The binder covers a surface of the NYN domain-containing protein from Candidatus Tagabacteria that is formed by helices, adjoining strands and nearby loops. Nonpolar side chains lie among charged ones across this surface, and the binder, a 70-residue minibinder, lays two helices against it.

Target sequence: MSFGEGFRRLFGARAEPGKKDRLAILVDYENVSREAALGGQVLDFDKLVNECLQVGFIDFSFVFVPSHLVTFRLPDYIYGKGFNIISCPSAYNSGNQLKEKDQVDTIMSEMGLKLVERTDITHLVIVSHDGDFVRLANQAKFHGKKIIAVAGERISSLLKQVVDVIYPLPLKGKNGNGY

Starting binder sequence: SENEMIADFLLGYTDGLAEAMRPTALSLEEVKKILEDVEILQGEVDLTEEERRRVEAFKEEARREIRRLQ

Predicted complex (target, then binder):
């Protein structure tokens, strides 16, 4: 971008002065934690927050967890990272045979749809590999929101095709270098 | 710690999946994959003796289910 082009046109066209980007972060806990744990790692929430803060204010931060994975330590850990834990009904506790990821995907998508209808939210951050979030991502685009996926190499090709940007899944642990 | 996080995940994962195996909610291929993943996860974490026994009990239950589905 040249200086002259940016001075008059881009100051007026870059963005409305005083407006700052505002994020809703939705974390599919089991999806990313299982992949991380198979490599001896865990999701690095501190790094996730720091990367998101480079984009804008974090107005909403939710971690969706199947109820059977809401163990003794997890709620305090999630709270300590500045996230809100959402316990999702486990499909294993119902007679209708719903798989646990379907319950998380449904609840996370329902909340995401409400969040993208907000006029004050500018970005939706989906922390998951799962292609079931394509519908949510498309709805976010319909409402004029920017869509960020945070995932590793196994991200669904369908999700990859609809999001605006993909950030690497931040991991830490005995095998992690902070990718 | 990262070890505690992985141990908690493994124990919650196996506890939740034990219920799924009982009424044939999972296919043979699904149970085989679960057993493979549990063995990998167990190798990535230091467990107390009690925690190890819980994981071993789950693996035995998964092996029984594999035999039933074959």
């Amino acid at each position: 971008m040249s200086f002259g082009e940016g001075f008059r046109r881009l100051f007026g066209a870059r963005a409305e002065p005083g407006k700052k980007d505002r994020l809703a972060i939705l974390v599919d806990y089991e999806n990313v934690s299982r992949e991380a744990a198979l490599g001896g790692q865990v999701l690095d929430f501190d790094k996730l927050v720091n990367e998101c803060l480079q984009v804008g204010f974090i107005d909403f931060s939710f971690v969706f967890v199947p109820s059977h994975l809401v163990t003794f330590r997890l709620p305090d850990y999630i709270y300590g990272k500045g996230f809100n834990i959402i316990s999702c009904p486990s499909a294993y506790n119902s007679g209708n045979q719903l798989k646990e990821k379907d319950q998380v995907d449904t609840i996370m998508s329902e909340m995401g749809l409400k969040l993208v209808e907000r006029t004050d939210i500018t970005h939706l951050v989906i922390v998951s590999h799962d292609g079931d979030f394509v519908r949510l991502a498309n709805q976010a685009k319909f409402h004029g929101k920017k869509i960020i996926a945070v995932a590793g190499e196994r991200i669904s090709s369908l999700l990859k095709q609809v999001v605006d940007v993909i950030y690497p899944l931040p991991l830490k642990g005995k095998n992690g270098n902070g990718y | 710690s990262e070890n505690e996080m992985i141990a908690d995940f493994l124990l919650g994962y196996t506890d939740g999946l034990a219920e799924a195996m009982r009424p044939t909610a999972l296919s043979l291929e699904e149970v085989k994959k679960i057993l493979e993943d549990v063995e990998i996860l167990q190798g990535e974490v230091d467990l107390t003796e009690e925690e190890r026994r819980r994981v071993e009990a789950f693996k035995e239950e998964a092996r029984r289910e594999i035999r039933r589905l074959q």

All structures and outcomes here come from comparing computed models of the complex, and none is measured. Each mutation is made in the working design, the best binder up to that point, which at first is the starting sequence.

## Design 1: Met5Phe

Met5Phe puts an aromatic ring in the binder's first helix, where methionine rests on target Val42 and Tyr77. The binder bearing it is predicted to underperform the working design, so methionine stays. The variant cannot be placed reliably on the target. A rigid ring may fit poorly in the space that methionine occupies.

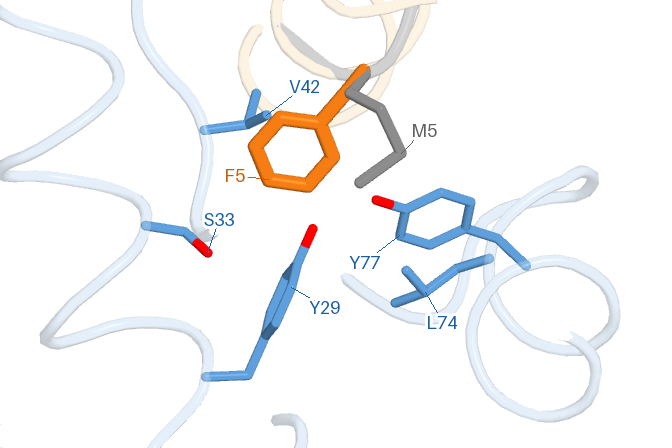
Met5Phe overlaid on the earlier pose near target Val42 and Tyr77, with the old side chain gray, the new one orange and target residues blue. In every panel, a dashed line is a polar contact in that particular model; the text counts only contacts that most of the models share.

## Design 2: Glu44Leu

Glu44Leu replaces a second-helix glutamate that touches target Gly40 and makes both a salt bridge and a backbone hydrogen bond with target Lys174. Predicted binding resembles that of the working design, which is retained. Leucine keeps the hydrogen bond and meets target Leu38, while binder Met5 loses target Val42. The new nonpolar contact may offset the missing salt bridge.

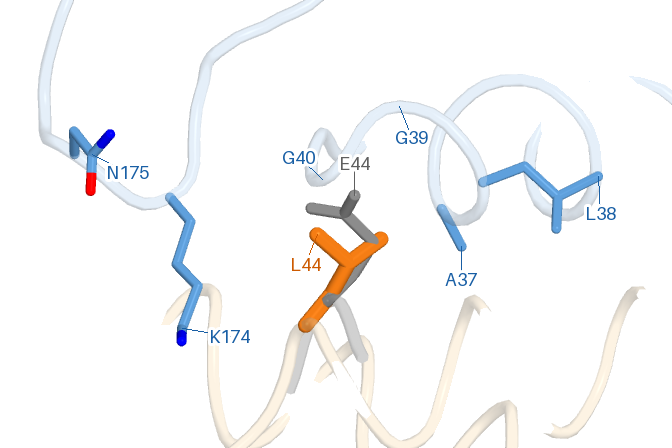
Glu44Leu beside target Leu38, Gly40 and Lys174.

## Design 3: Glu2Phe

Glu2Phe alters the start of the first helix, where glutamate lies against target Val42, Lys172 and Gly173. Given this mutation, the binder is expected to bind worse, and it is set aside. No dependable binding arrangement emerges. A bulky nonpolar ring plausibly suits this patch of lysine and backbone less well than a polar side chain does.

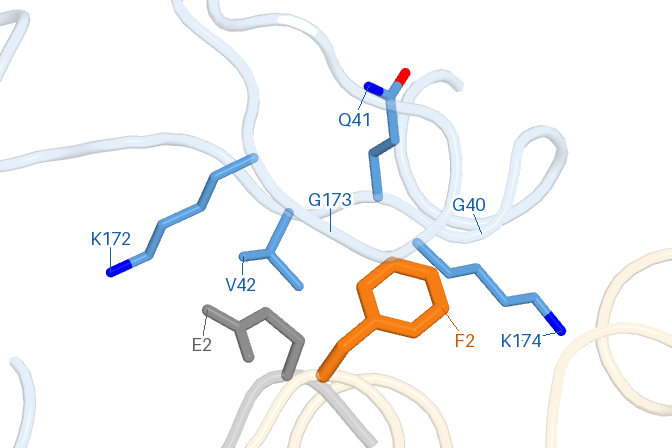
Glu2Phe overlaid on the earlier pose, with target Val42, Lys172 and Gly173.

## Design 4: Pro23His

Pro23His replaces a proline late in the first helix that has no lasting contact with the target. This variant is a keeper, predicted to bind far better, and becomes the working design. Histidine settles against target Tyr92, while binder Leu17 loses its contact with that ring. The gain may reflect packing between the two rings, relief of proline's constraint on the helix, or both.

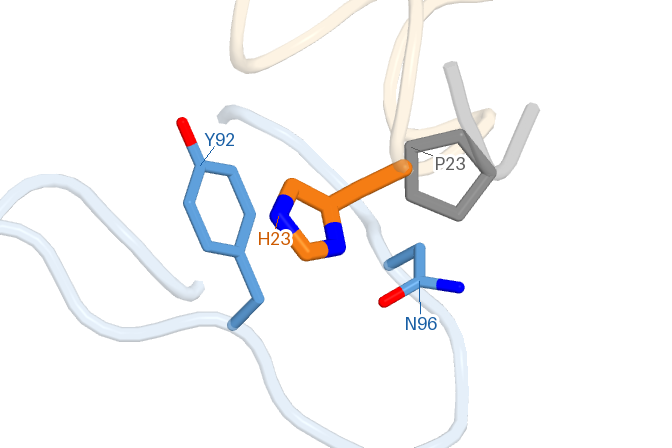
Pro23His near target Tyr92 and Asn96, with the earlier binder overlaid on the new pose.

## Design 5: Met5Glu

Met5Glu brings a negative charge to the first-helix position that contacts target Val42 and Tyr77. If it is made, the binder is predicted to bind worse, so the working design stands. Glutamate still reaches the valine but loses the tyrosine. A carboxylate is costly to remove from water and is probably a poor partner for these largely nonpolar neighbours.

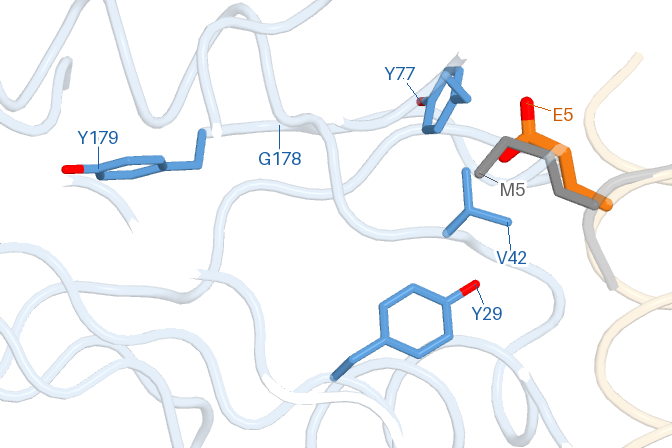
Met5Glu beside target Val42 and Tyr77.

## Design 6: Gly12Leu

Gly12Leu adds a side chain midway along the first helix, where glycine only grazes target His68 and Leu69. The binder bearing it falls far below the working design in the prediction and is discarded. Its position on the target is uncertain. Glycine probably lets the helix approach closely at a point that has no room for leucine.

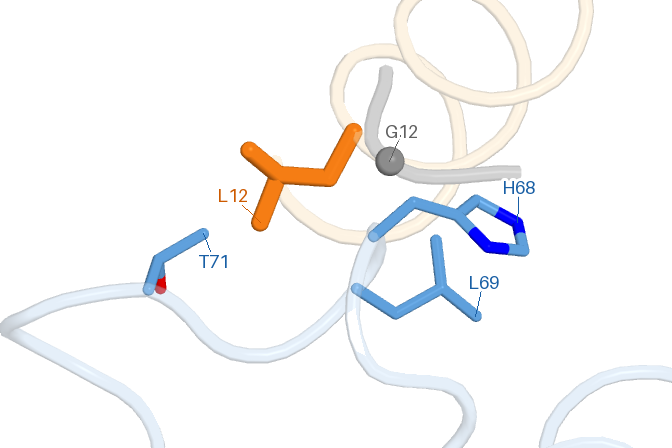
Gly12Leu with target His68, Leu69 and Thr71.

## Design 7: Ala25Lys

Ala25Lys lengthens a residue in the binder loop after the first helix, where alanine nestles against target Tyr92 and Gln97. Computed binding trails that of the working design, and alanine is retained. Lysine merely brushes target Gln97, Leu98 and Glu100, and binder His23 loses target Tyr92. The longer chain seems to unsettle the close fit around that tyrosine.

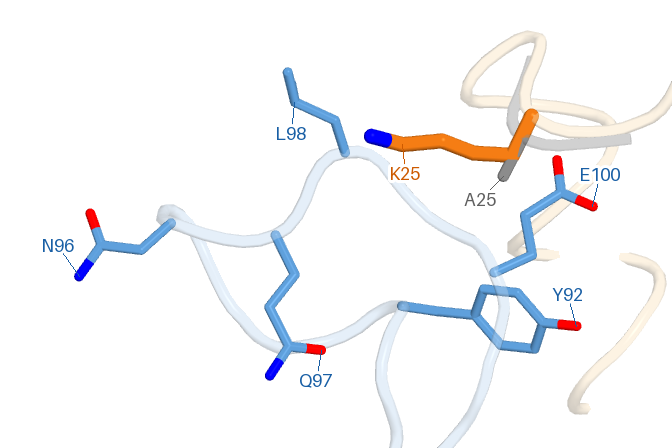
Ala25Lys among target Tyr92, Gln97, Leu98 and Glu100.

## Design 8: Met5Ile

Met5Ile substitutes a branched nonpolar residue for the methionine on target Val42 and Tyr77. Given isoleucine, the binder is expected to bind no differently, so the mutation is not adopted. Both contacts persist, and binder Glu44 gains a salt bridge to target Lys174. Together with the phenylalanine and glutamate variants, this suggests that the site prefers a medium-sized, nonaromatic hydrophobic side chain.

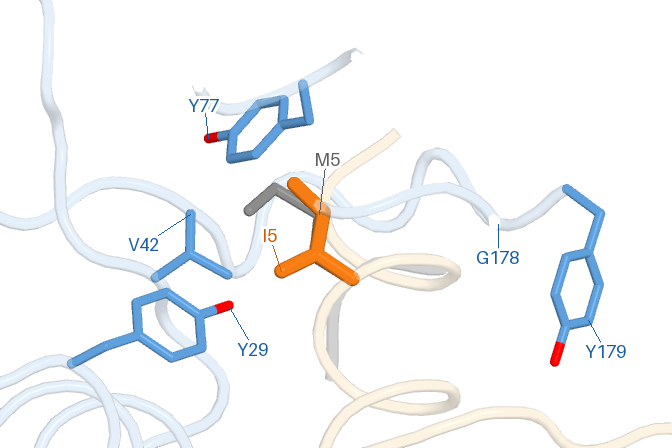
Met5Ile beside target Val42 and Tyr77.

## Design 9: Phe9Glu

Phe9Glu removes a first-helix ring seated among target Glu30, Ser33, Arg34 and Leu69. The variant is dropped, as its predicted binding is far worse. The model finds no trustworthy placement for it. Glutamate gives up the ring's broad packing surface and would bring a like charge near target Glu30, and either effect could contribute.

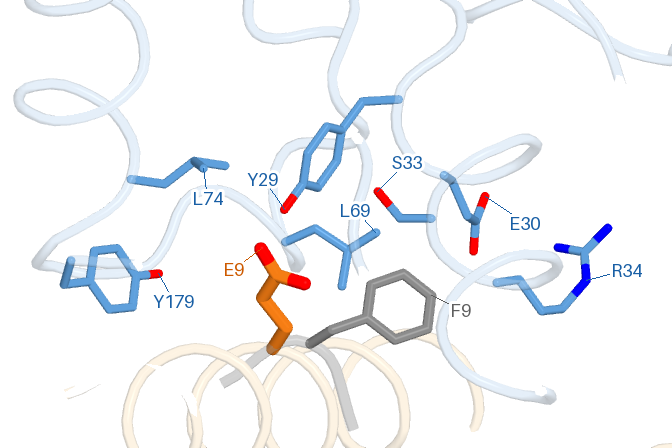
Phe9Glu overlaid on the earlier pose, with target Glu30, Ser33, Arg34 and Leu69.

## Design 10: Glu2Gln

Glu2Gln neutralizes a first-helix residue that now contacts target Val42, Gly173 and Lys174 and forms a salt bridge with target Lys172. If it is made, the binder is predicted to bind about equally well, and glutamate stays. Glutamine touches target Val42 and Gly173 and hydrogen bonds to the backbone of target Gly40 and Gly173. Binder Ile6 loses target Gln41, and binder Glu44 loses its backbone hydrogen bond to target Lys174. The new hydrogen bonds, which a phenylalanine side chain cannot supply, may balance these losses.

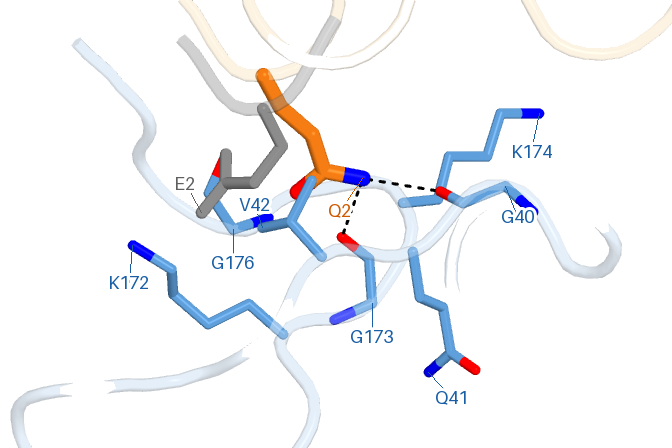
Glu2Gln with target Gly40, Val42, Lys172 and Gly173.

## Design 11: Ile40Glu

Ile40Glu places a charge in the second helix, where isoleucine leans on target Leu38. The binder bearing it is predicted to underperform the working design and is not kept. Glutamate still meets the leucine, but binder Asp37 no longer does, and binder His23 loses target Tyr92. A charged group probably covers the leucine poorly and may shift the binder's seating.

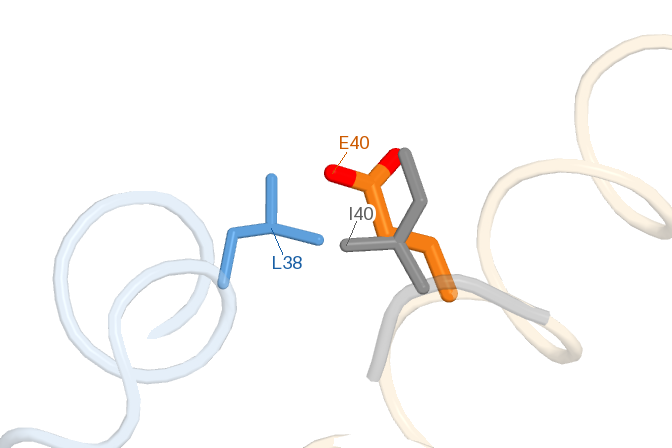
Ile40Glu beside target Leu38.

## Design 12: Asn3Tyr

Asn3Tyr enlarges a residue early in the first helix that makes only glancing contact with target Lys174. Modelled binding trails that of the working design, so asparagine remains. Tyrosine likewise just skims the lysine, while binder Glu44 loses its backbone hydrogen bond to it. Glu2Gln loses the same bond without penalty, so the contacts do not fully explain the decline.

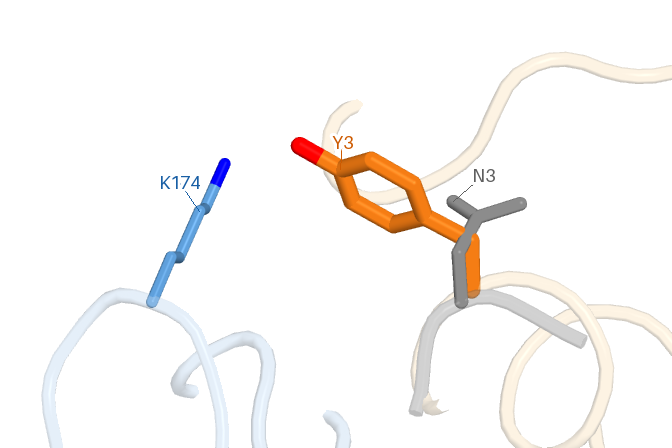
Asn3Tyr near target Lys174.

## Design 13: Leu17Lys

Leu17Lys introduces a positive charge in the first helix, where leucine now only skirts target Leu98. Given lysine, the binder is expected to bind better, and this becomes the working design. Lysine itself makes only slight contact with target Glu30. Elsewhere, binder Asp37 and Glu44 gain salt bridges to target Arg34 and Lys174, respectively, and binder Glu2 reaches target Gly176. Exchanging an underused hydrophobic group for a charge complementary to the nearby glutamate may help the whole interface settle.

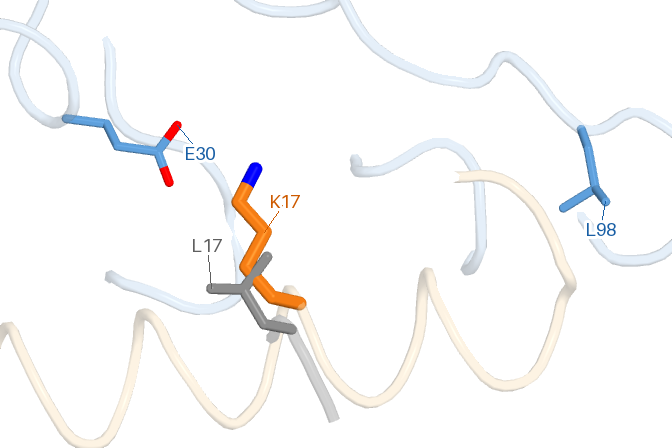
Leu17Lys with target Glu30 and Leu98.

## Design 14: Glu44Arg

Glu44Arg reverses the charge of the second-helix residue that lies on target Gly39 and Gly40 and pairs with target Lys174. The variant brings neither gain nor loss in predicted binding and is not carried forward. Arginine contacts target Leu38 and Gly40 and hydrogen bonds to the leucine's backbone. Binder Glu2 loses target Gly176 and Asn177, and binder Glu4 loses a salt bridge to target Arg73. Since leucine is also tolerated here, a negative charge appears dispensable.

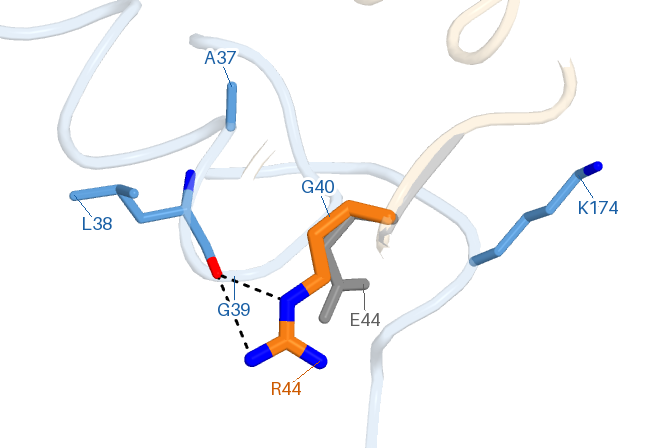
Glu44Arg beside target Leu38, Gly40 and Lys174.

## Design 15: Thr24Gly

Thr24Gly removes a side chain in the binder loop that makes no consistent target contact. If it is made, predicted binding is about the same, and threonine stays. Glycine also remains clear of the target, but binder Ala25 gains a backbone-to-backbone hydrogen bond with target Glu100. Binder Glu2 loses target Gly176 and Asn177, and binder Met5 loses target Gly178. These changes may cancel or simply matter little.

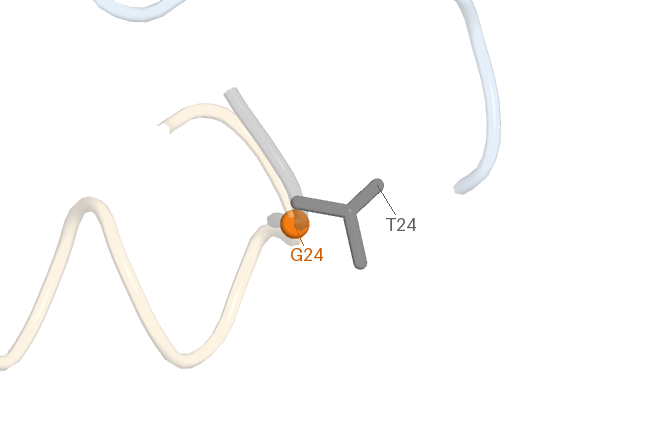
Thr24Gly, with no target residue near enough to be drawn.

## Design 16: Leu41Ile

Leu41Ile moves the branch point of a second-helix side chain resting on target Ala37 and Leu38. The binder bearing it is predicted to outperform the working design and takes its place. Isoleucine keeps both partners, and binder Lys17 gains a salt bridge to target Glu30, while binder Glu2 loses target Val42, Gly176 and Asn177. The local contacts do not explain the gain, although a small change in seating may favor the new charge pair.

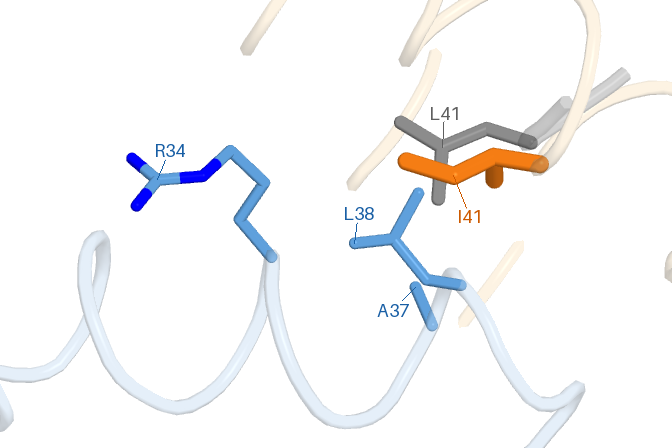
Leu41Ile with target Arg34, Ala37 and Leu38.

## Design 17: Glu19Met

Glu19Met removes the charge from a first-helix residue lying against target Tyr92. Computed binding resembles that of the working design, which is left unchanged. Methionine makes the same contact, suggesting that the tyrosine needs only the flexible carbon chain that both residues offer.

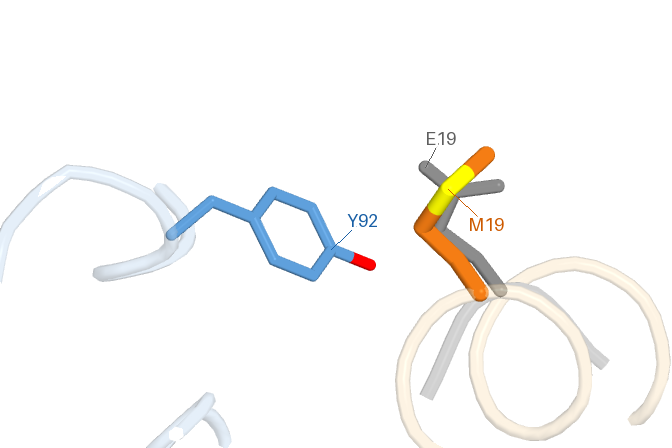
Glu19Met beside target Tyr92.

## Design 18: Lys33Glu

Lys33Glu reverses a second-helix charge that sits near the likewise positive target Arg154. Given glutamate, the binder is expected to bind no differently, so lysine remains. Glutamate finds no stable partner, although binder Glu2 regains target Val42. Any repulsion between the lysine and arginine is probably weak, perhaps because water screens it.

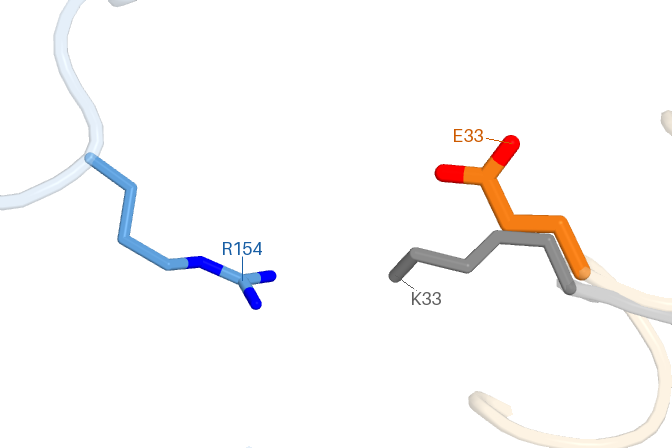
Lys33Glu near target Arg154.

## The resulting binder

The best design overall carries Pro23His, Leu17Lys and Leu41Ile. It is predicted to bind far better than the starting binder, and its interface is modelled with confidence.

Final binder sequence: SENEMIADFLLGYTDGKAEAMRHTALSLEEVKKILEDVEIIQGEVDLTEEERRRVEAFKEEARREIRRLQ

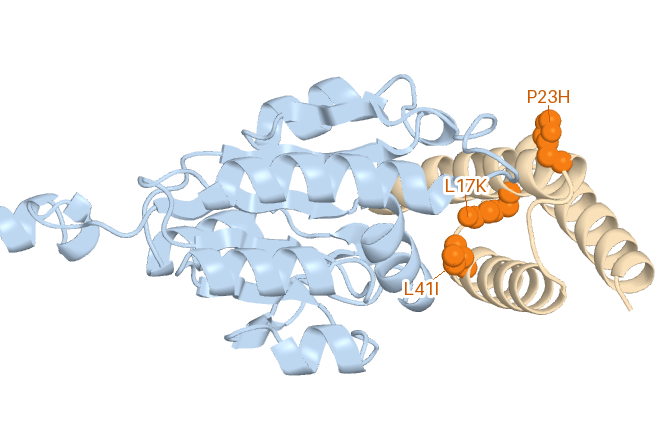
The whole final complex, with the target pale blue, the binder pale orange and the side chains that differ from the start as orange spheres.

## What the target favors

Along the binder's first helix, the predictions favor a medium-sized hydrophobic residue at position 5 against target Val42 and Tyr77, phenylalanine at position 9 among target Glu30, Ser33, Arg34, Ala37 and Leu69, and glycine at position 12. Binder position 2 suits a polar residue, either glutamate or glutamine. Lysine is favored at binder position 17, where it ultimately pairs with target Glu30 and Glu100. Histidine in place of proline at binder position 23, against target Tyr92, gives the largest predicted gain, and the nearby loop position 25 does better with alanine than with lysine.

On the second helix, the predictions favor nonpolar cover for target Ala37 and Leu38, supplied by binder Ile40 and Ile41, with binder Asp37 pairing with target Arg34 alongside. Binder positions 19, 24, 33 and 44 tolerate the substitutions tried. Within the binder, the models argue against aromatic rings at positions 2, 3 and 5, bulk at positions 12 and 25, and negative charge at the hydrophobic positions 5, 9 and 40.